A binder for this site on the phage XkdN-like protein from Brevibacillus faces a mixed chemical problem. The surface combines aromatic rings and aliphatic side chains with acidic and basic groups, spread over helices and a loop. A partner must fit against the nonpolar parts while leaving nearby charges paired or exposed to water.

The target sequence is: MGKLEKFLAQANETTPRHEVEVSIDGEVWKVRQLTLMEGRICEREADKGDKFDWYRYNDARIVKATEHDFNWNDPELKKAFKAGDKFELPGKLFDRNPDAYALLLETVRKANQGQTEEEAIEEAKN

The starting design, a minibinder of 67 residues, is: SLKMRLRRLQLDVNNALYDAVSDAVDRRFGDSEDGEDRAARKAIYRALRQAAYAIERAFDKIIALVS

Structure prediction before any mutation:
């Protein structure tokens, strides 16, 4: 099988996206593994030329991992929290509950390690 | 829980590191448009990002060991 045939076969394959759940203040958040392109989007949102905005990077990863489950683009929500775009919202929503923010961000990081879930379980046994 | 305290601590450490380095960079370079100064800022933020990832990995190991 040549390289072209291998990629064509891969294109027809359906691979479920890894997803985890976390409970925050009695609400369940569904957190998906980011695709390569979604990760690049998060980096572009943080790239301010000669500065990398670490806070916006973390917020963007939260948004991209959860936007199938939560409408970060709701205009009333953005107005209520004085957010210029959806990528300003996670820090603002959780400003008064930084433990919840930390847990949500950690869950996003773990979902991006879901393809190595078997390795993580084996490491925990050690 | 210890896990939650460690997760929060890791976030606090990375944020404090970012704030301190960002403040120092702003004091050293200000609003300079000089090409060497801009290149230095970019390199420092790149190094800062690598340090943040290393801290995250260290805390992942610590949390796994106390789980």
């Amino acid at each position: 099988m040549g390289k072209l045939e291998k990629f064509l076969a891969q294109a027809n394959e359906t691979t479920p996206r890894h997803e985890v759940e976390v409970s925050i203040d009695g609400e369940v958040w569904k957190v998906r593994q980011l695709t390569l392109m979604e990760g690049r989007i998060c980096e572009r949102e943080a790239d301010k030329g000669d500065k990398f905005d670490w806070y916006r990077y973390n917020d963007a990863r939260i948004v991209k991992a959860t936007e199938h489950d939560f409408n970060w683009n709701d205009p009333e929500l953005k107005k209520a929290f004085k957010a210029g775009d959806k990528f300003e919202l996670p820090g603002k929503l959780f400003d008064r509950n930084p433990d919840a923010y930390a847990l949500l961000l950690e869950t996003v990081r773990k979902a991006n390690q879901g393809q190595t879930e078997e390795e993580a379980i084996e490491e925990a046994k050690n | 829980s210890l896990k939650m305290r460690l997760r929060r601590l890791q976030l606090d450490v990375n944020n404090a590191l970012y704030d301190a380095v960002s403040d120092a960079v702003d004091r050293r370079f200000g609003d300079s448009e000089d090409g060497e100064d801009r290149a230095a800022r970019k390199a420092i933020y790149r190094a800062l990002r690598q340090a943040a990832y290393a801290i995250e990995r260290a805390f992942d190991k610590i949390i796994a060991l106390v789980s």

All structures and binding outcomes here are computational estimates, and none has been measured. Each trial makes one change to the running best, which is initially the starting design.

## Trial 1: R7I

Binder Arg7, in helix 1, rests against target Leu103 and Glu106. Replacing it with isoleucine is predicted to be damaging, so the starting design stays. Ile7 meets target Ala102 and Leu105 in a shifted pose. Binder Ser1 and Lys3 gain contacts, but Met4 leaves target Leu103, and binder Arg8 loses target Pro98 and Asp99. The cost may lie in this wider rearrangement.

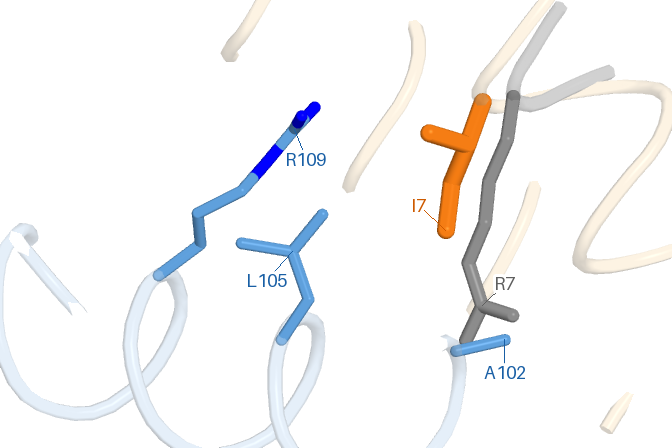
R7I with the old binder laid onto the new pose, showing the old side chain in gray, the new in orange, and target Ala102, Leu105 and Arg109 in blue. Here and below, any dashes link polar atoms that lie close in one sampled model; the discussion ignores those that don't recur across predictions.

## Trial 2: N14S

Asn14, also in the binder's first helix, only grazes target Trp54. Serine is predicted to be tolerated but brings no gain, and it is not kept. Its contact with the ring is just as marginal.

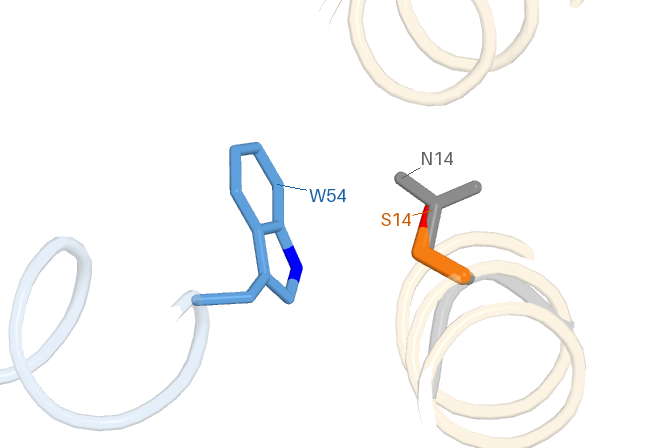
N14S beside target Trp54.

## Trial 3: N14T

The same Asn14, at the edge of target Trp54, now becomes threonine. The change is computed to be favorable and gives the new running best. Thr14 still only brushes the ring, and binder Glu56 loses its salt bridge to target Arg109, so the contacts do not explain the gain.

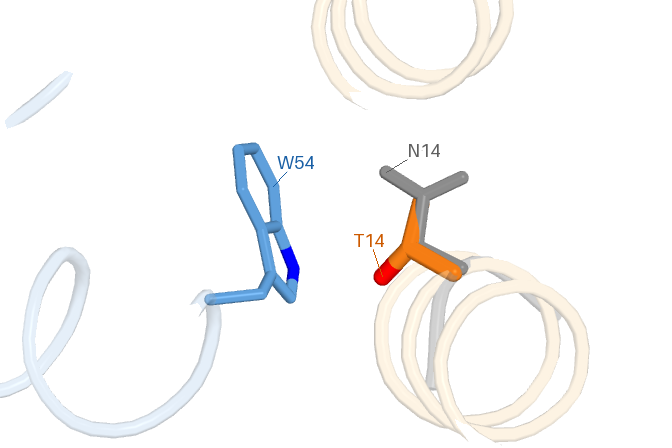
N14T beside target Trp54.

## Trial 4: E56K

In helix 2, binder Glu56 lies against target Trp54 and Arg109 and forms a salt bridge with Arg61. Lysine here is predicted to be severely damaging and is rejected. The variant cannot be placed reliably on the target, so its contacts are unknown. Repulsion between the lysine and the two arginines is a likely cause.

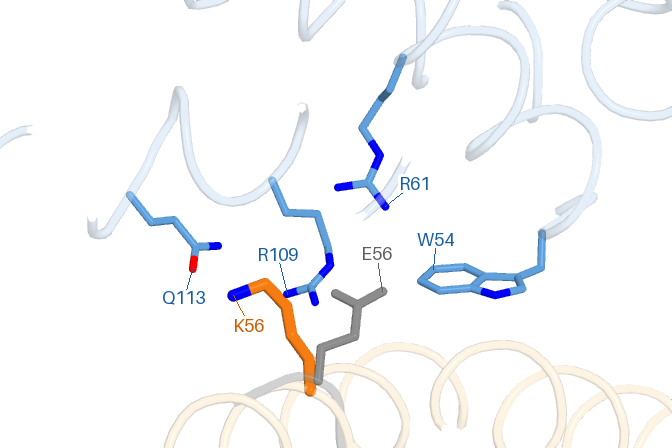
E56K laid onto the earlier design's pose, with target Trp54, Arg61, Arg109 and Gln113.

## Trial 5: A52L

Binder Ala52 touches target Trp54 from helix 2. The leucine variant is superior by the score and becomes the running best. Leu52 contacts the same ring, while binder Thr14 now settles against it and Asn15 hydrogen bonds to that tryptophan. Binder Glu56 regains its bridge to target Arg109, although binder Met4, Lys42 and Tyr53 each lose an interaction. The larger nonpolar side chain probably helps the two helices enclose the indole.

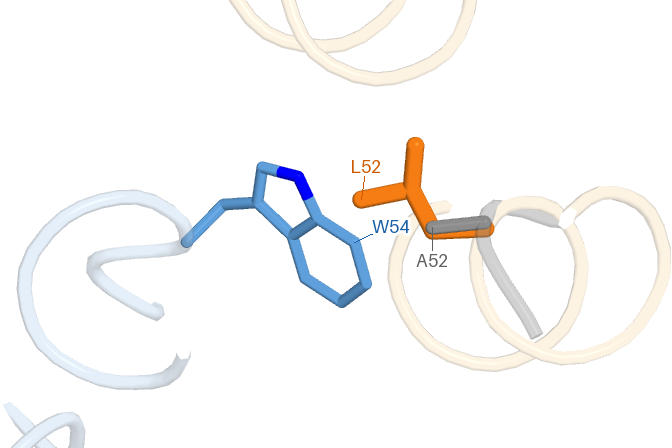
A52L beside target Trp54.

## Trial 6: Y18F

Binder Tyr18 lies along target Phe52, Asp53, Trp54 and Tyr55, and hydrogen bonds to the Phe52 backbone. Removing its hydroxyl is predicted to be tolerated, leaving the running best as it is. Phe18 keeps all the packing, and binder Tyr53 gains a hydrogen bond to target Glu43. The ring appears to matter more than the hydroxyl.

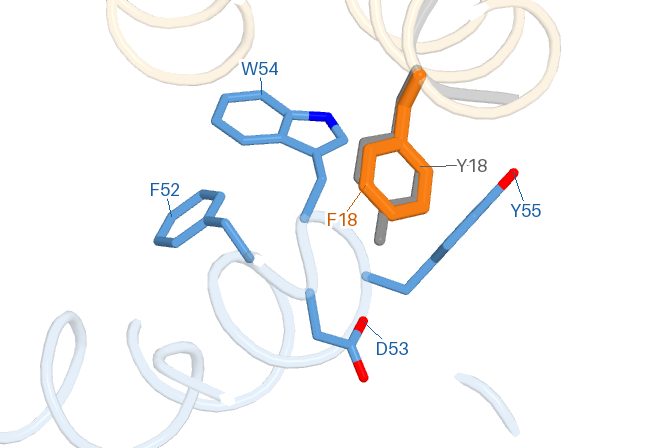
Y18F with target Phe52, Asp53, Trp54 and Tyr55.

## Trial 7: Q10V

Gln10 in binder helix 1 hydrogen bonds to target Arg109. Valine is computed to be neutral and is not adopted. It scarcely reaches the arginine, while binder Tyr53 again picks up target Glu43. The original hydrogen bond may be worth little, as is common where water competes.

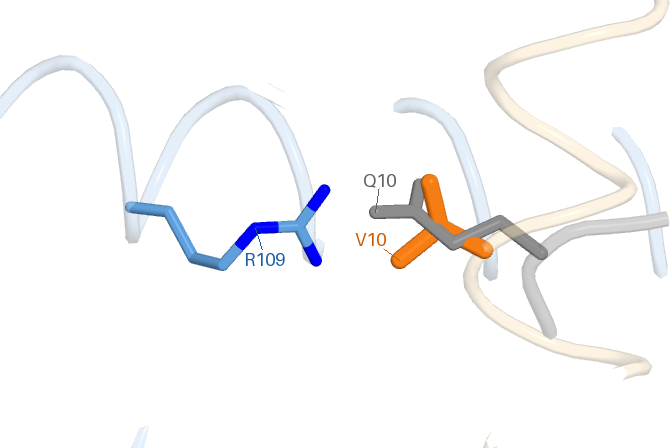
Q10V beside target Arg109.

## Trial 8: E56L

In the running best, binder Glu56 pairs with both Arg61 and Arg109 of the target. Leucine comes out about level by the score, so glutamate stays. Leu56 lies against target Trp54 and Arg109, while binder Gln10, Thr14 and Asn15 each lose a contact. Nonpolar packing may make up for the missing salt bridges.

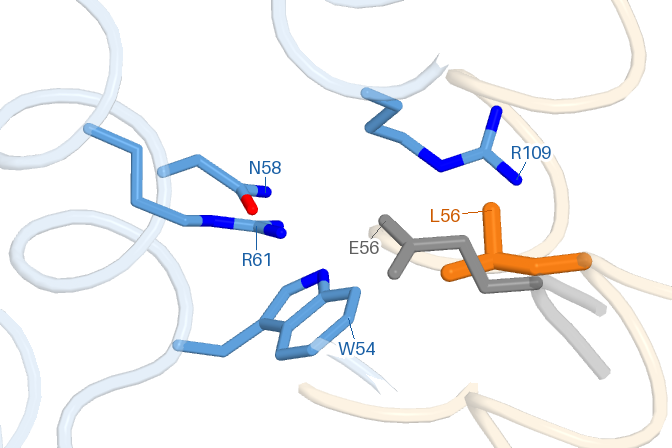
E56L with target Trp54, Asn58, Arg61 and Arg109.

## Trial 9: D19W

Binder Asp19, in helix 1, touches target Tyr55 and hydrogen bonds to it. Tryptophan is predicted to be tolerated, without displacing the running best. The new ring makes little contact with Tyr55, and several contacts reshuffle along the helix. Its bulk probably adds little buried surface.

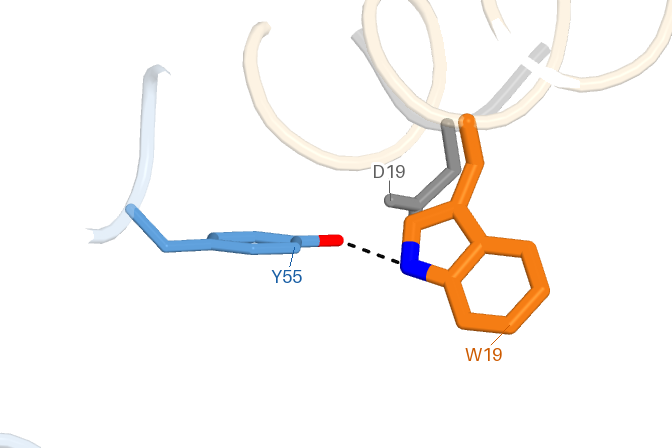
D19W beside target Tyr55.

## Trial 10: Y53F

Tyr53 in binder helix 2 sits against target Trp54 and Tyr57. Phenylalanine makes no appreciable computed difference and is not kept. It holds the same contacts, which suggests that the hydroxyl is dispensable.

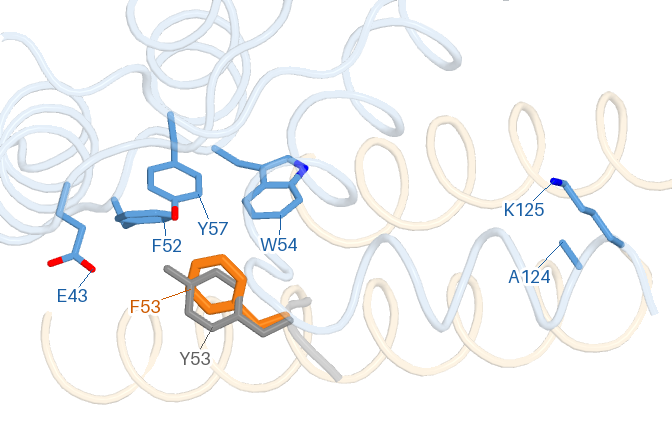
Y53F with target Glu43, Phe52, Trp54 and Tyr57 among the residues drawn.

## Trial 11: Q10W

Tryptophan now replaces binder Gln10, a hydrogen bonding partner of target Arg109. The change is predicted to be neutral, and glutamine remains. Trp10 reaches target Trp54, Leu105 and Arg109, but binder Glu56 loses its bridge to that arginine. The gain and the loss may cancel.

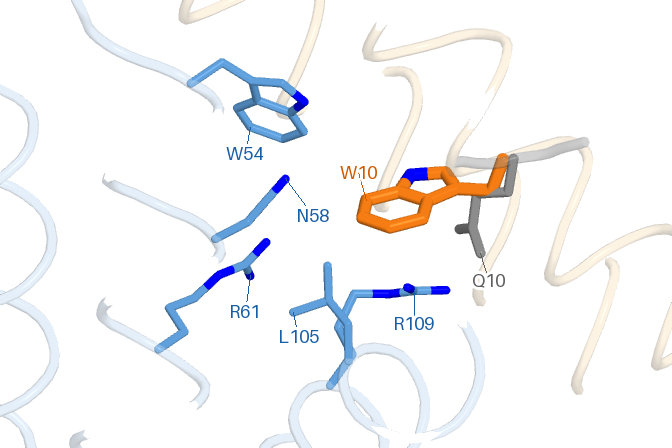
Q10W with target Trp54, Asn58, Arg61, Leu105 and Arg109.

## Trial 12: R38E

Binder Arg38, in helix 2, forms a salt bridge with Asp50 in the target loop. Reversing its charge is predicted to be tolerated, though the change is not carried forward. Glu38 hardly meets Asp50, binder Lys42 comes into contact with it, and binder Arg41 leaves target Lys51. Arg41 still pairs with Asp50, which may make the lost bridge redundant.

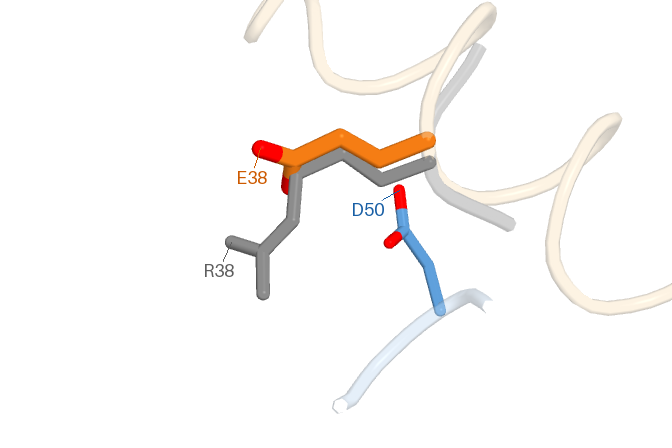
R38E beside target Asp50.

## Trial 13: R7I

This change returns in a binder carrying N14T+A52L, where Arg7 touches target Ala102 and Leu103 and pairs with Glu106. This time the variant is about equal by the score, and Arg7 is retained. Ile7 touches the same residues without the salt bridge. Binder Met4 regains target Leu103, and binder Asp60 hydrogen bonds to target Gln113. A better fit around target Trp54 may prevent the shift seen in trial 1, making the effect of this change depend on its background.

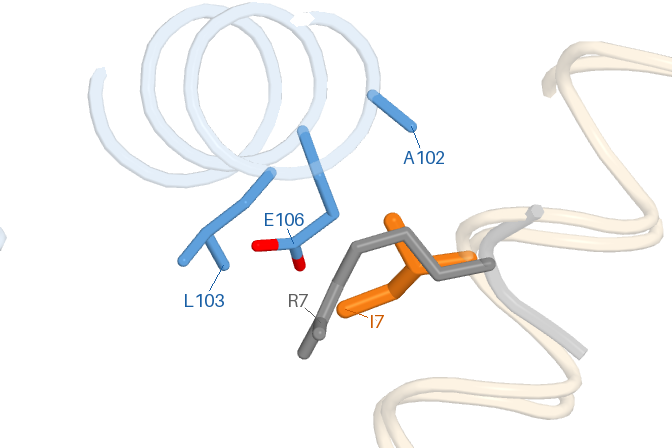
R7I with target Ala102, Leu103 and Glu106.

## Trial 14: R57K

Arg57 in binder helix 2 lies near another positive charge, target Lys125. Lysine is computed to be neither favorable nor unfavorable and is set aside. It has no persistent contact with the target, so any repulsion it relieves is probably weak.

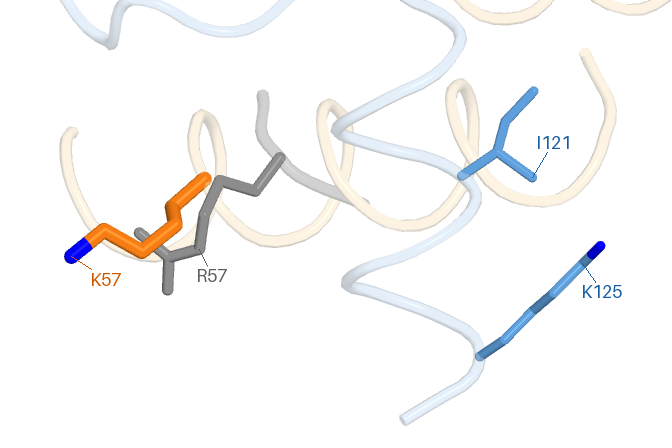
R57K with target Ile121 and Lys125.

## Trial 15: D26Y

Asp26 in binder helix 1 forms a salt bridge with target Lys51. Tyrosine is predicted to be tolerated, and the running best is unchanged. Tyr26 finds no lasting partner, and a few contacts shift elsewhere. This ion pair with the loop also seems to contribute little.

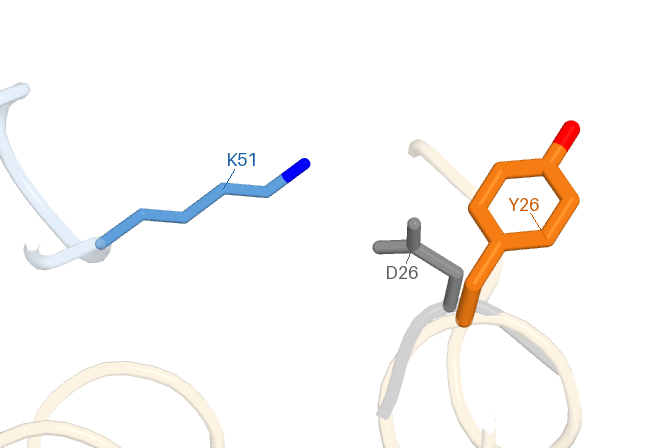
D26Y beside target Lys51.

## Trial 16: Y18R

Arginine replaces binder Tyr18, whose ring spans the target from Phe52 to Tyr55. The variant is far inferior by the score and is discarded. Arg18 keeps target Trp54 and Tyr55 but loses Phe52 and Asp53. Binder Asn15 also loses its hydrogen bond to target Trp54, and binder Arg38 parts from target Asp50. Since phenylalanine is tolerated, the likely cause is the exchange of a flat aromatic ring for a flexible, charged chain.

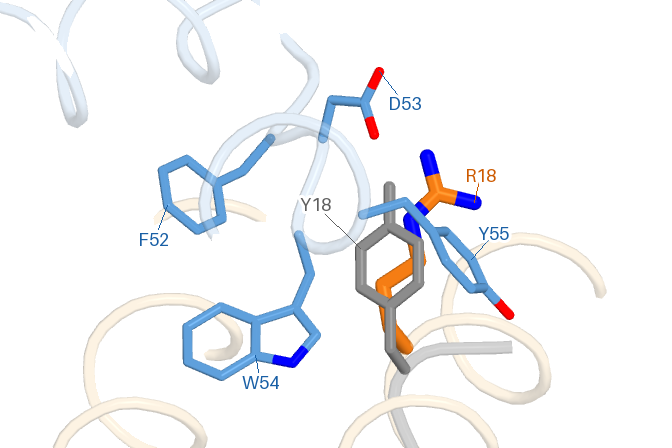
Y18R with target Phe52, Asp53, Trp54 and Tyr55.

## Trial 17: E56Q

Binder Glu56, paired with target Arg61 and Arg109, becomes its neutral amide. Glutamine is predicted to be tolerated but offers no advantage and is not kept. It rests against Arg109 with neither salt bridge. Together with the leucine and lysine variants, this suggests that avoiding a positive charge here matters more than supplying a negative one.

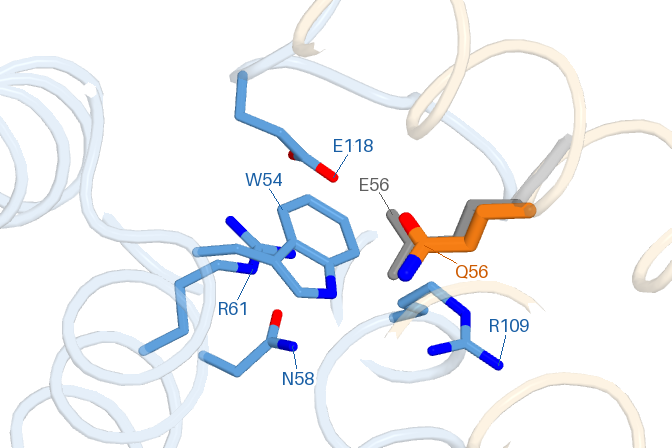
E56Q with target Trp54, Asn58, Arg61, Arg109 and Glu118.

## What the predictions favor

The overall best design carries N14T+A52L. It is far superior to the start by the score, and its interface is modelled with confidence.

Its sequence is: SLKMRLRRLQLDVTNALYDAVSDAVDRRFGDSEDGEDRAARKAIYRALRQALYAIERAFDKIIALVS

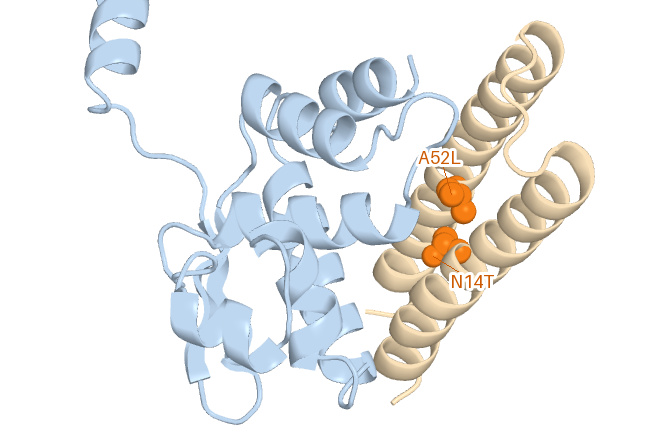
The final complex, with the target in pale blue, the binder in pale orange and the side chains changed by N14T+A52L as orange spheres.

The predictions favor a binder that surrounds target Trp54 from both helices. Binder position 52 does better with leucine than alanine, and position 14 with threonine than asparagine or serine. Position 18 calls for an aromatic ring along target Phe52 to Tyr55, and either tyrosine or phenylalanine serves there, as at position 53. Position 56, facing target Arg61 and Arg109, accepts glutamate, glutamine or leucine.

The polar contacts at binder positions 10, 19, 26 and 38 appear individually dispensable, and large aromatics at 10, 19 and 26 bring no predicted gain. Arginine is the safer choice at position 7, where the effect of isoleucine depends on the rest of the binder. Above all, the predictions argue against replacing the ring at position 18 with arginine, or placing a positive charge at position 56 beside the target's arginines.